# A helical minibinder against an AbiEi antitoxin domain

The starting design was an 87-residue minibinder that laid its first helix across the target, an AbiEi antitoxin C-terminal domain-containing protein from bacteria, with a loop and a second helix alongside. All structures and binding effects described here were predicted by computation, and none was measured.

Target sequence: MAKKLNPILVQNELSGKKIFIFTPLEFERLFGVSSKATTSFIFDHTRKNLFSKLRNGLYALTSNLPSELLIANKLYQPSYISLEYALSYHHLIPETVYTITSATTKPTREFEALDKIYHYYKIKREAFLGYEPKKIDGVTVLIAEPEKALVDYLYFVSLKKKALNERLTTKNLNRRKVLEYAEAFKREGLLRLMEKIL

Starting binder: HDDFRRRRRRRRRRRLLLRFIRGALAYLRVNGEYYPEFLPMEIGIYRARGEEDGDYAEIARRLRAARSSEEAEEIFREFYRRFAREQ

The two are predicted to dock like this:
């Protein structure tokens, strides 16, 4: 039986189930309503600031904005957080990284959502691995292991698309994992770069 | 010799395959979504490089036939258990 949609009931249900980021299809399933009712309600209440639009087809509850890392995992899929953001998270570079960087198998792209920039960098399907679920600030997100964050980043350095960070620290990394991850890219330039840095 | 190099390369490829399957399982559990990037062509590439012939072709075929994320997850779990036991 479909519930009568109103903003108070919807907000209470989403908050109670801790669903702070959703698609129209997830909304349909949760509330048992038609696609048309879903589209109309989401449109009307995004204009009224009950919802914040993150992109076409992805919305957040404005009263409980999701973490930036969860947004990064959901904006452009498949993806996992990697590259400079993950390097900083794992303390492999000393800089604080404000742009959230992710690896994907889809075309390289960026999004702006809620005044934050999200970059997605294409890697080969064979290299889409080496990430793990990690609970960060109460939410589970997919983020590269330190070794894979390094390899994803160095792949783009080897392509001359990113500059090498001179303060990169690799001392505590599992050397075998790094080399095995690098082999998944099947790129001689990456392997040569790894030999210099490790 | 060539045999030593071949065994070393085979062991590395197998570890990489297990990491791939582990990642796919984590992705499916966290996101609840079945994506083409988990499709068998990538696993078939590992087979073509001298991993286990029949197993990789079988996992590729079954993943292409999967109709849901739950079915794909079970297929990945089955092959993860099988490959992990062979360690």
């Amino acid at each position: 039986m479909a519930k009568k949609l109103n903003p108070i009931l919807v907000q209470n249900e989403l908050s109670g189930k801790k669903i702070f980021i959703f698609t129209p299809l997830e909304f349909e399933r949760l509330f048992g309503v038609s696609s048309k009712a879903t589209t109309s309600f989401i449109f009307d209440h995004t204009r009224k600031n009950l919802f914040s639009k993150l992109r076409n087809g992805l919305y957040a509850l404005t009263s409980n904005l999701p973490s930036e890392l969860l947004i990064a995992n959901k904006l452009y899929q498949p993806s996992y957080i990697s590259l400079e953001y993950a390097l900083s998270y794992h303390h492999l570079i000393p800089e604080t990284v404000y742009t959230i960087t992710s690896a994907t198998t889809k075309p390289t792209r960026e999004f702006e959502a809620l005044d934050k920039i999200y970059h997605y960098y294409k890697i080969k399907r064979e290299a889409f691995l080496g990430y793990e679920p990690k609970k960060i600030d109460g939410v589970t997100v997919l983020i590269a292991e330190p070794e894979k964050a390094l390899v994803d980043y160095l792949y783009f350095v080897s392509l001359k698309k990113k500059a090498l960070n001179e303060r990169l620290t690799t001392k505590n990394l599992n050397r075998r994992k790094v080399l095995e991850y690098a082999e998944a890219f099947k790129r001689e330039g990456l392997l040569r770069l790894m030999e210099k840095i490790l | 010799h060539d045999d030593f190099r071949r065994r070393r390369r085979r062991r590395r490829r197998r570890r990489l395959l297990l990491r791939f399957i582990r990642g796919a399982l984590a992705y499916l559990r966290v996101n609840g979504e079945y994506y083409p990037e988990f499709l068998p062509m990538e696993i078939g590439i590992y087979r073509a490089r001298g991993e286990e012939d029949g197993d990789y072709a079988e996992i590729a075929r079954r993943l292409r036939a999967a109709r849901s994320s739950e079915e794909a997850e079970e297929i990945f779990r089955e092959f993860y258990r099988r490959f992990a036991r062979e360690q």

At one end of helix 1, the binder's Arg12, Arg15 and Arg19 formed salt bridges with the target's Glu180 and Glu183. Further along, binder Tyr27 lay among target Pro78, Phe128, Tyr131 and Leu142, hydrogen-bonding to Gln77 and the backbone of Ser79. Helix 2 met target Thr105, Arg125, Glu126 and Phe128.

A script chose the substitutions, all in the binder. Each mutant was compared with the parent sequence, meaning the best design up to that point.

## Helix 1 and its neighbours

Valine in place of Arg19, with isoleucine in place of Gly23, gave a large predicted loss. Arg19 had paired with target Glu180, and Gly23 had made a backbone hydrogen bond to target Tyr131. The mutant could not be placed reliably, so its contacts were unknown. Removing the salt bridge or crowding a close approach with a branched side chain could each have been responsible.

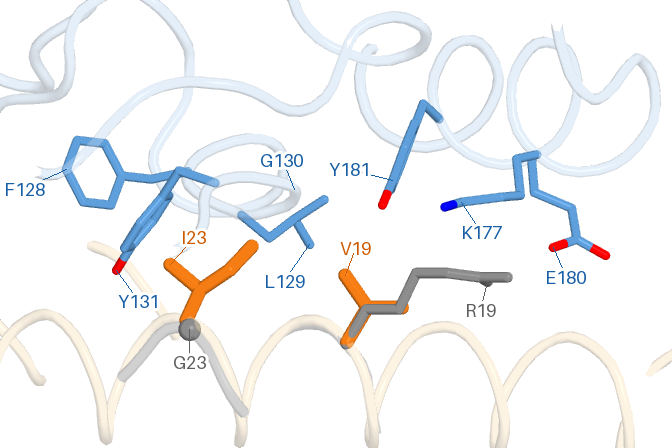
Valine in place of Arg19 and isoleucine in place of Gly23, overlaid on the parent pose near target Tyr131 and Glu180, with old side chains gray, new ones orange and target residues blue. Each close-up shows one of several predicted models, with close polar atoms joined by dashes; a bond that most other predictions lack is treated as absent in the text.

With tyrosine in place of Arg19 and aspartate in place of Glu33, the prediction was essentially unchanged. Tyr19 traded the salt bridge for a hydrogen bond to target Glu180 and leaned against Leu129 and Tyr181. Glu33 had sat near the like-charged target Glu26, whereas Asp33 paired with target Arg29. The charge at position 19 thus seemed dispensable in this combination, but the parent was retained.

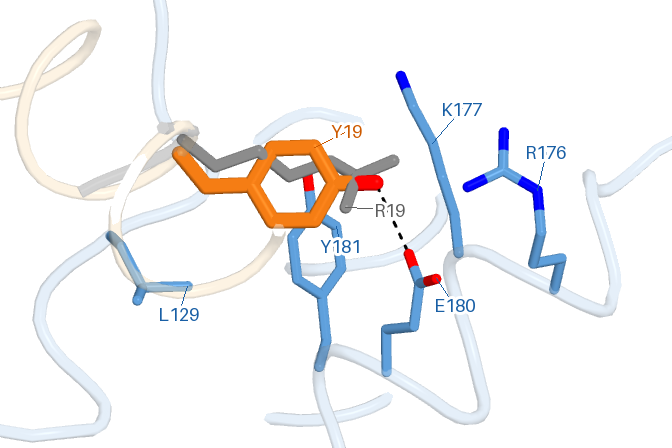
Tyrosine in place of Arg19, beside target Leu129, Glu180 and Tyr181.

A mutant with valine in place of Tyr27 and lysine in place of Glu42 came out behind in the prediction. Of the pocket that tyrosine had filled, valine reached only target Tyr131. Lys42 gave up glutamate's salt bridge to target Arg125, and the binder settled differently. Either the emptied pocket or the reversed charge could have explained the setback.

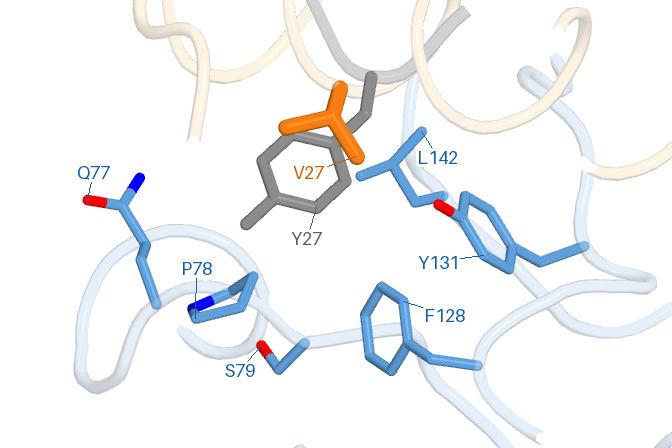
Valine in place of Tyr27, among target Gln77, Pro78, Tyr131 and Leu142.

Aspartate in place of Ala26 and leucine in place of Ile45 made little predicted difference. Asp26 rested against target Pro133 as alanine had, while Leu45 let go of target Glu126. The site at 26 apparently tolerated a small charged group. Neither substitution was kept.

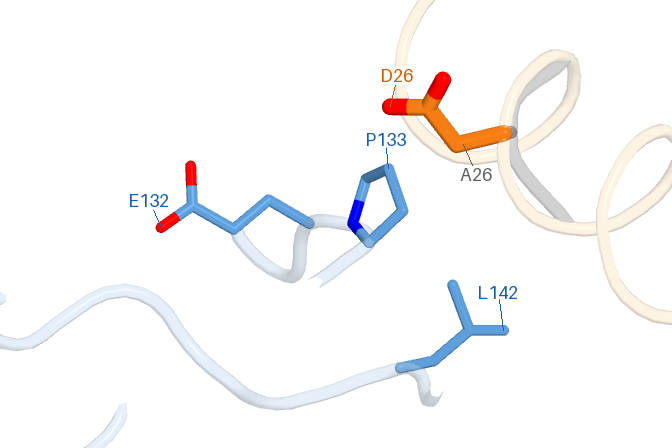
Aspartate in place of Ala26, near target Glu132 and Pro133.

Arginine in place of Leu16, together with tyrosine in place of Glu37, also finished level in the prediction. Arg16 only grazed target Leu129, which leucine had covered, and Tyr37 abandoned glutamate's contacts with target Pro78, Thr105 and Arg125. The binder moved and picked up contacts with target Glu126, Pro133 and Thr140, perhaps offsetting those losses. The parent stood.

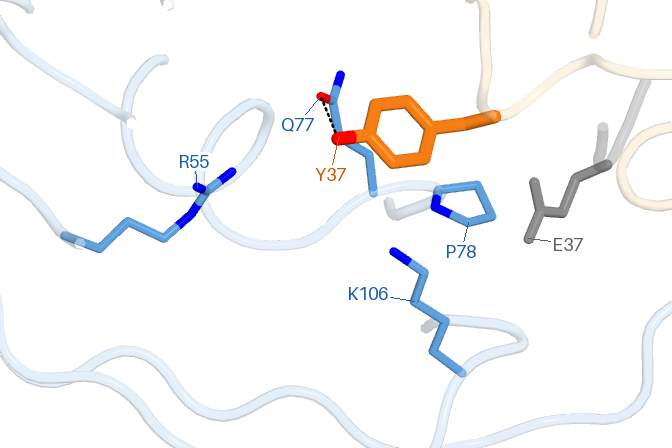
Tyrosine in place of Glu37, with the parent overlaid on the new pose near target Gln77, Pro78 and Lys106.

Arginine in place of Tyr27, on its own, brought a large predicted loss. No dependable binding arrangement emerged. The tyrosine ring had been surrounded mainly by nonpolar and aromatic groups, and a flexible, positively charged side chain was probably a poor fit there.

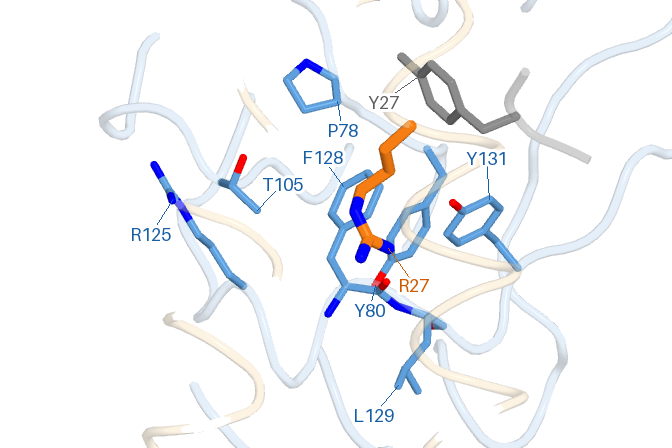
Arginine in place of Tyr27, overlaid on the parent pose near target Pro78, Phe128 and Tyr131.

## Along the flanks of the two helices

Alanine in place of Arg8 and histidine in place of Phe20 produced a predicted gain. Position 8 made no lasting contact in either form, and His20 lay against target Leu129 as phenylalanine had. Elsewhere, binder Met41 gained contact with target Thr105 and Phe128, and Ile45 with target Arg125, although Tyr27 lost its bond to the target's Ser79 backbone. Helix 2 may have seated better, but the local contacts did not show which substitution helped. This mutant became the parent sequence.

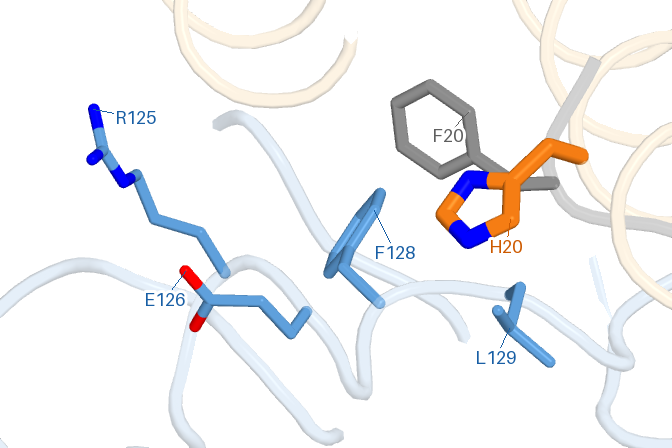
Histidine in place of Phe20, near target Glu126, Phe128 and Leu129.

Next, methionine in place of Asn31 and tyrosine in place of Arg49 came out ahead in the prediction. Asn31 had hydrogen-bonded to target Lys74 and Gln77; methionine lay along both and also reached Asn73 and Leu142. Tyr49 lost arginine's faint touch on target Glu126, while binder His20 gained a bond to that residue's backbone. Broader packing by a flexible nonpolar chain was a plausible cause, though it was not tested alone. Both substitutions were carried forward.

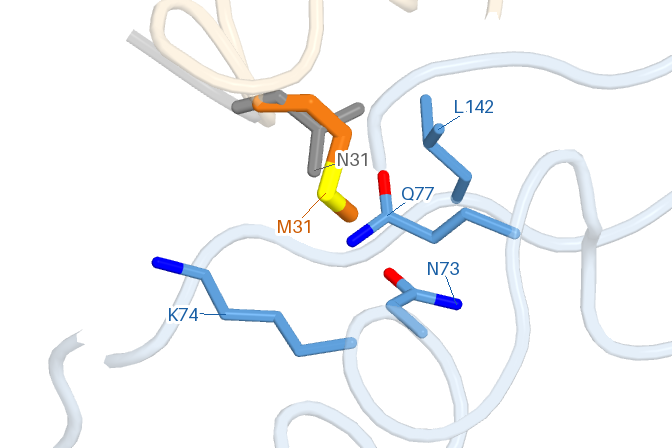
Methionine in place of Asn31, among target Asn73, Lys74, Gln77 and Leu142.

## The face of helix 1

Glutamate in place of Tyr27 fell far behind in the prediction. It kept contact with target Tyr131 but lost Gln77, Pro78 and Leu142. The binder was displaced, and the distant salt bridges from its Arg12 and Arg15 broke. With either charge having fared badly here, the ring appeared to help position the whole helix.

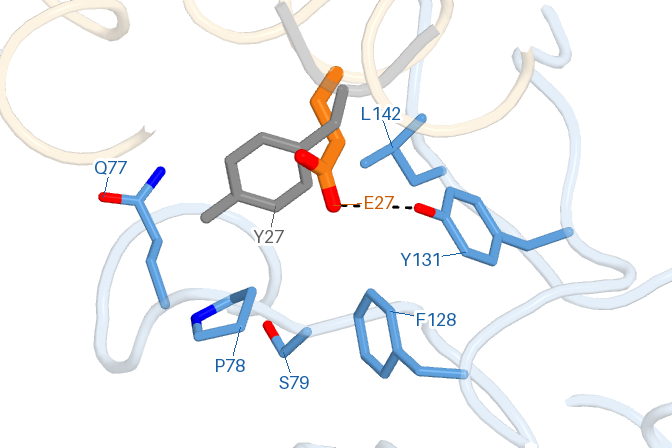
Glutamate in place of Tyr27, among target Gln77, Pro78, Tyr131 and Leu142.

Phenylalanine in place of Leu16, combined with leucine in place of Ala26, led to a predicted loss. Phe16 sat more firmly on target Leu129 than leucine had, and Leu26 added target Glu132 to the contact with Pro133. However, binder His20 lost a hydrogen bond to the backbone of target Phe128, and binder Arg19 and Arg29 lost contacts too. The extra bulk may have disturbed the fit of neighbouring residues.

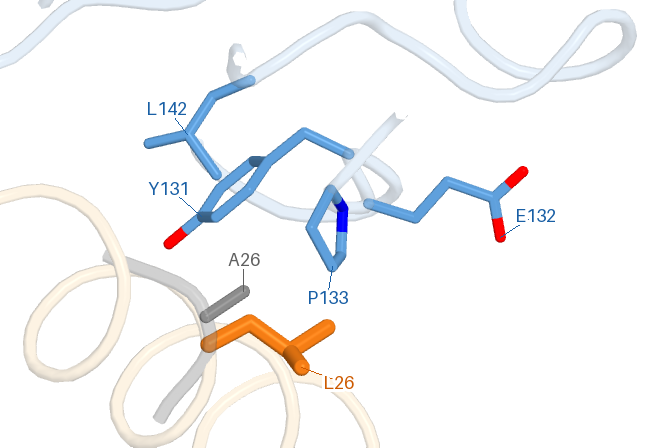
Leucine in place of Ala26, near target Glu132 and Pro133.

A large predicted loss followed from glutamate in place of Arg12 and glutamine in place of Val30. Arg12 had paired with target Glu183, whereas Glu12 brought a negative charge to the fringe of Glu180 and Glu183. Gln30 kept valine's partners, target Thr140 and Leu142, but set a polar amide against them. Charge repulsion and a poorer hydrophobic match were both reasonable explanations.

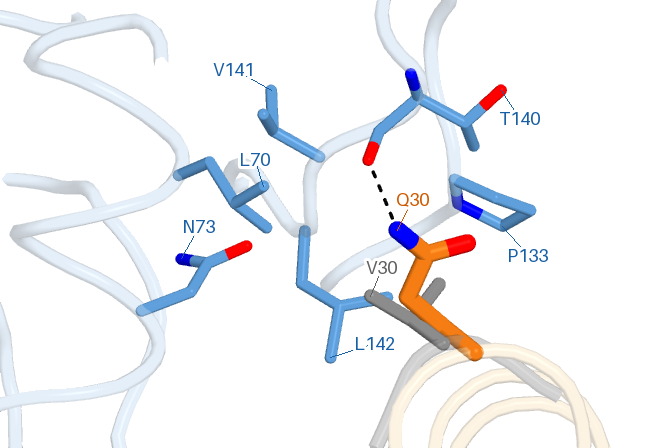
Glutamine in place of Val30, beside target Thr140 and Leu142.

Methionine in place of Leu16 and serine in place of Gly23 yielded a predicted gain. Leucine had only brushed target Leu129 and Glu180; methionine settled against both and against Tyr181. Ser23 kept glycine's backbone bond to target Tyr131, touched Leu129, and added hydrogen bonds to the backbone of Gly130 and Tyr131. A small hydroxyl seemed suited to this close approach, where isoleucine would have brought more bulk and no donor. Either substitution could have contributed, and both entered the parent sequence.

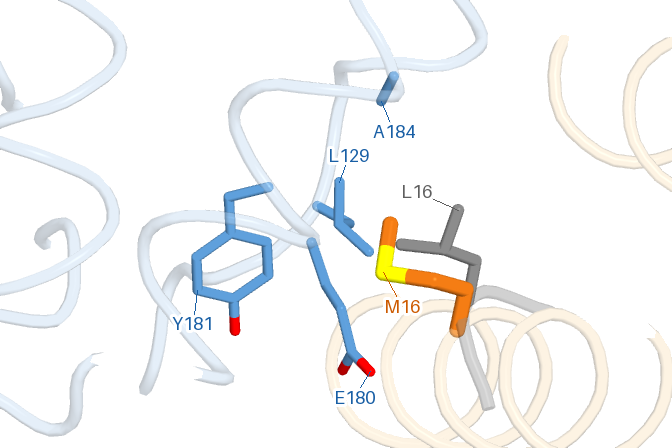
Methionine in place of Leu16, among target Leu129, Glu180 and Tyr181.

The mutant with methionine in place of Val30 and glycine in place of Ile45 came out behind in the prediction. Met30 added target Val141 to valine's contacts with Thr140 and Leu142, while Gly45 lost isoleucine's contact with target Arg125. Leucine at 45 had earlier lost contact without evident cost, so glycine's tendency to loosen a helix, or crowding at 30, may have mattered more.

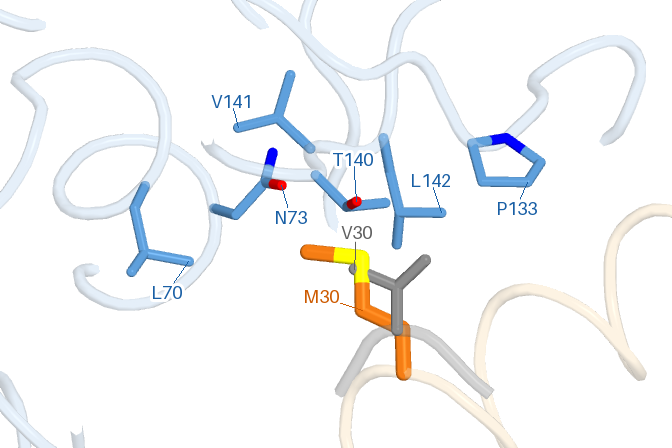
Methionine in place of Val30, beside target Thr140, Val141 and Leu142.

## The loop, helix 2 and the pocket at position 27

Asparagine in place of Tyr34, a single substitution in the loop, registered a predicted gain. Tyrosine had held no stable contact, and asparagine only skimmed target Glu26, Lys74 and Gln77. A small polar residue may have suited the loop or these polar neighbours, but such light contacts did not explain the result. Asn34 was carried forward.

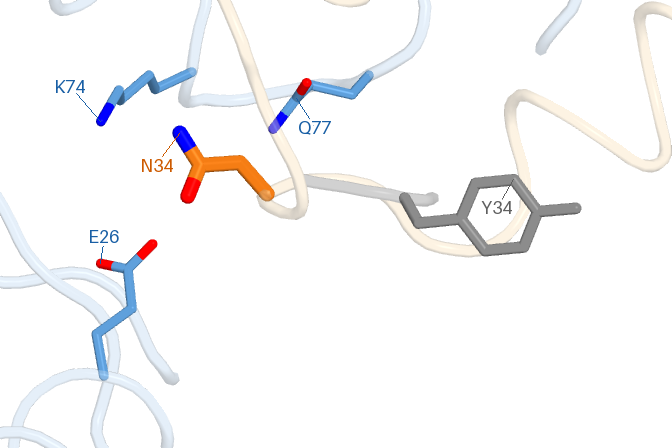
Asparagine in place of Tyr34, with the parent overlaid on the new pose near target Glu26, Lys74 and Gln77.

Phenylalanine in place of Tyr27, paired with methionine in place of Arg64, gave a large predicted loss. The model found no trustworthy placement. Phenylalanine lacked the hydroxyl that had bonded to target Gln77, while Arg64, in helix 3, had been clear of the target and could have mattered indirectly. This mutant could not separate the two.

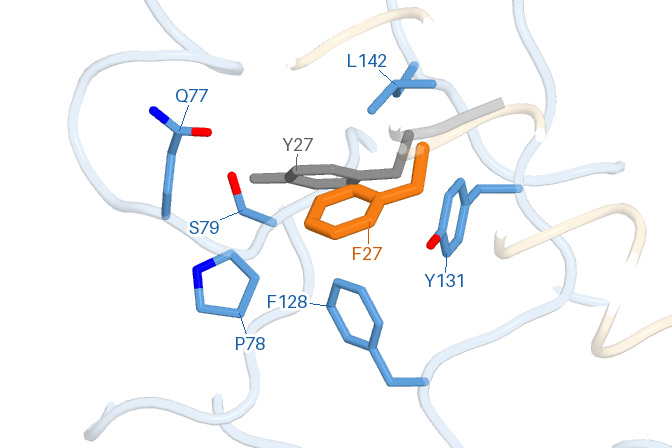
Phenylalanine in place of Tyr27, overlaid on the parent pose near target Gln77, Pro78, Tyr131 and Leu142.

With glutamate in place of Tyr46, the design dropped far behind in the prediction. Neither side chain held on to the target in this background. Yet binder Met41, Ile45 and Tyr49 lost contacts with target Thr105, Arg125 and Glu126, respectively, and new salt bridges elsewhere did not compensate. Tyr46 probably supported helix 2 in its binding position.

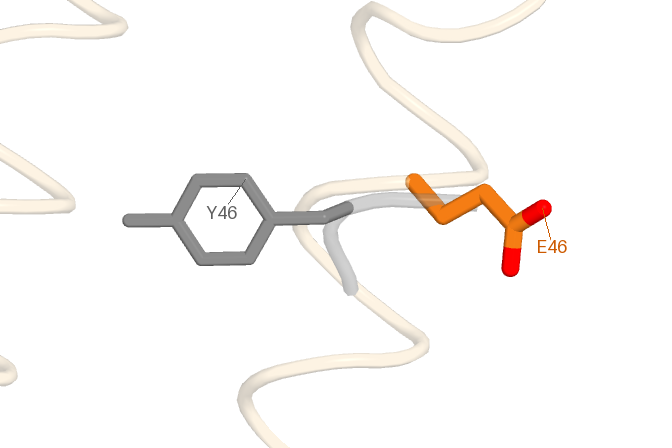
Glutamate in place of Tyr46, with no target residue close enough to be drawn.

Phenylalanine in place of Tyr27, this time with isoleucine in place of Arg29, left the prediction about even. Phe27 lost the bond to target Gln77 but kept the ring's contacts with Pro78, Tyr131 and Leu142. Ile29 gave up arginine's slight contact with target Pro133. The hydroxyl therefore seemed less important than the ring, and the earlier phenylalanine result could not be laid on its removal alone. The parent was kept.

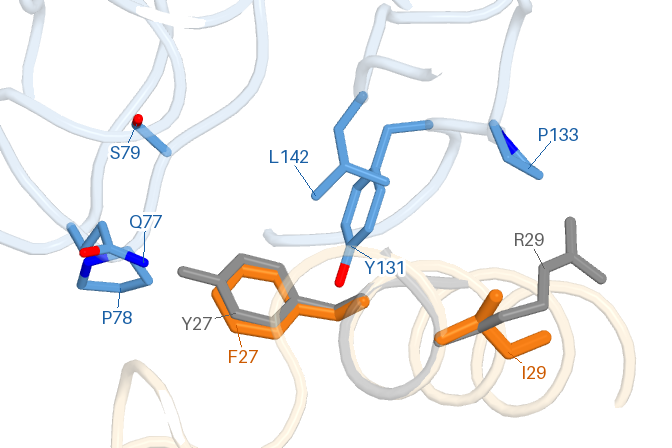
Phenylalanine in place of Tyr27 and isoleucine in place of Arg29, near target Pro78, Tyr131, Pro133 and Leu142.

## The assembled interface

The best design overall carried Ala8, Met16, His20, Ser23, Met31, Asn34 and Tyr49. It came out far ahead of the start in the prediction, with a confidently modelled interface.

Final binder: HDDFRRRARRRRRRRMLLRHIRSALAYLRVMGENYPEFLPMEIGIYRAYGEEDGDYAEIARRLRAARSSEEAEEIFREFYRRFAREQ

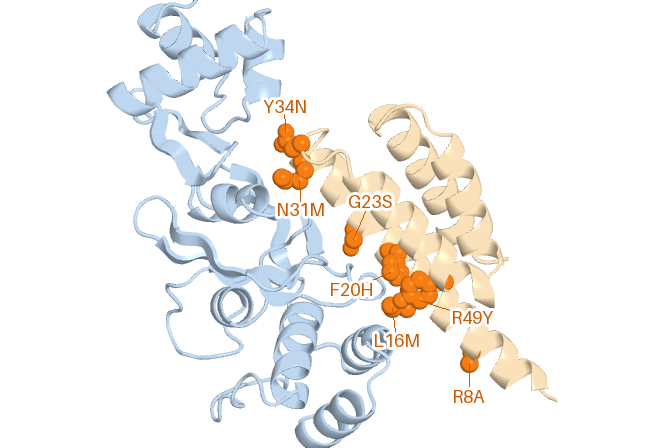
The whole final complex, with the target pale blue, the binder pale orange and side chains that differ from the start as orange spheres.

## What the target wants from a binder

The predictions favored an aromatic ring at binder position 27, set against target Pro78, Tyr131 and Leu142. Tyrosine served throughout and phenylalanine was tolerated in one pairing, whereas mutants with valine or a charged residue there all lost ground. Beside the ring, the favored design had compact Val30 and flexible Met31 covering target Leu142.

Further along helix 1, the predictions favored small Ser23 bonding to the target's Gly130 and Tyr131 backbone, with Met16 and His20 against target Leu129. Arginines at binder positions 12, 15 and 19 faced the acidic patch around target Glu180, though tyrosine was tolerated at 19. They also favored asparagine over tyrosine at loop position 34, and a helix 2 that kept Tyr46, with Met41, Ile45 and Tyr49 meeting the target's Thr105, Arg125, Glu126 and Phe128.

The clearest things to avoid were a charge at 27 and glutamate at 46. Glutamate at 12, a bulky branched residue at 23, added bulk at both 16 and 26, longer side chains at 30 and glycine at 45 also accompanied predicted losses, but only in paired substitutions, so each remained a tentative warning.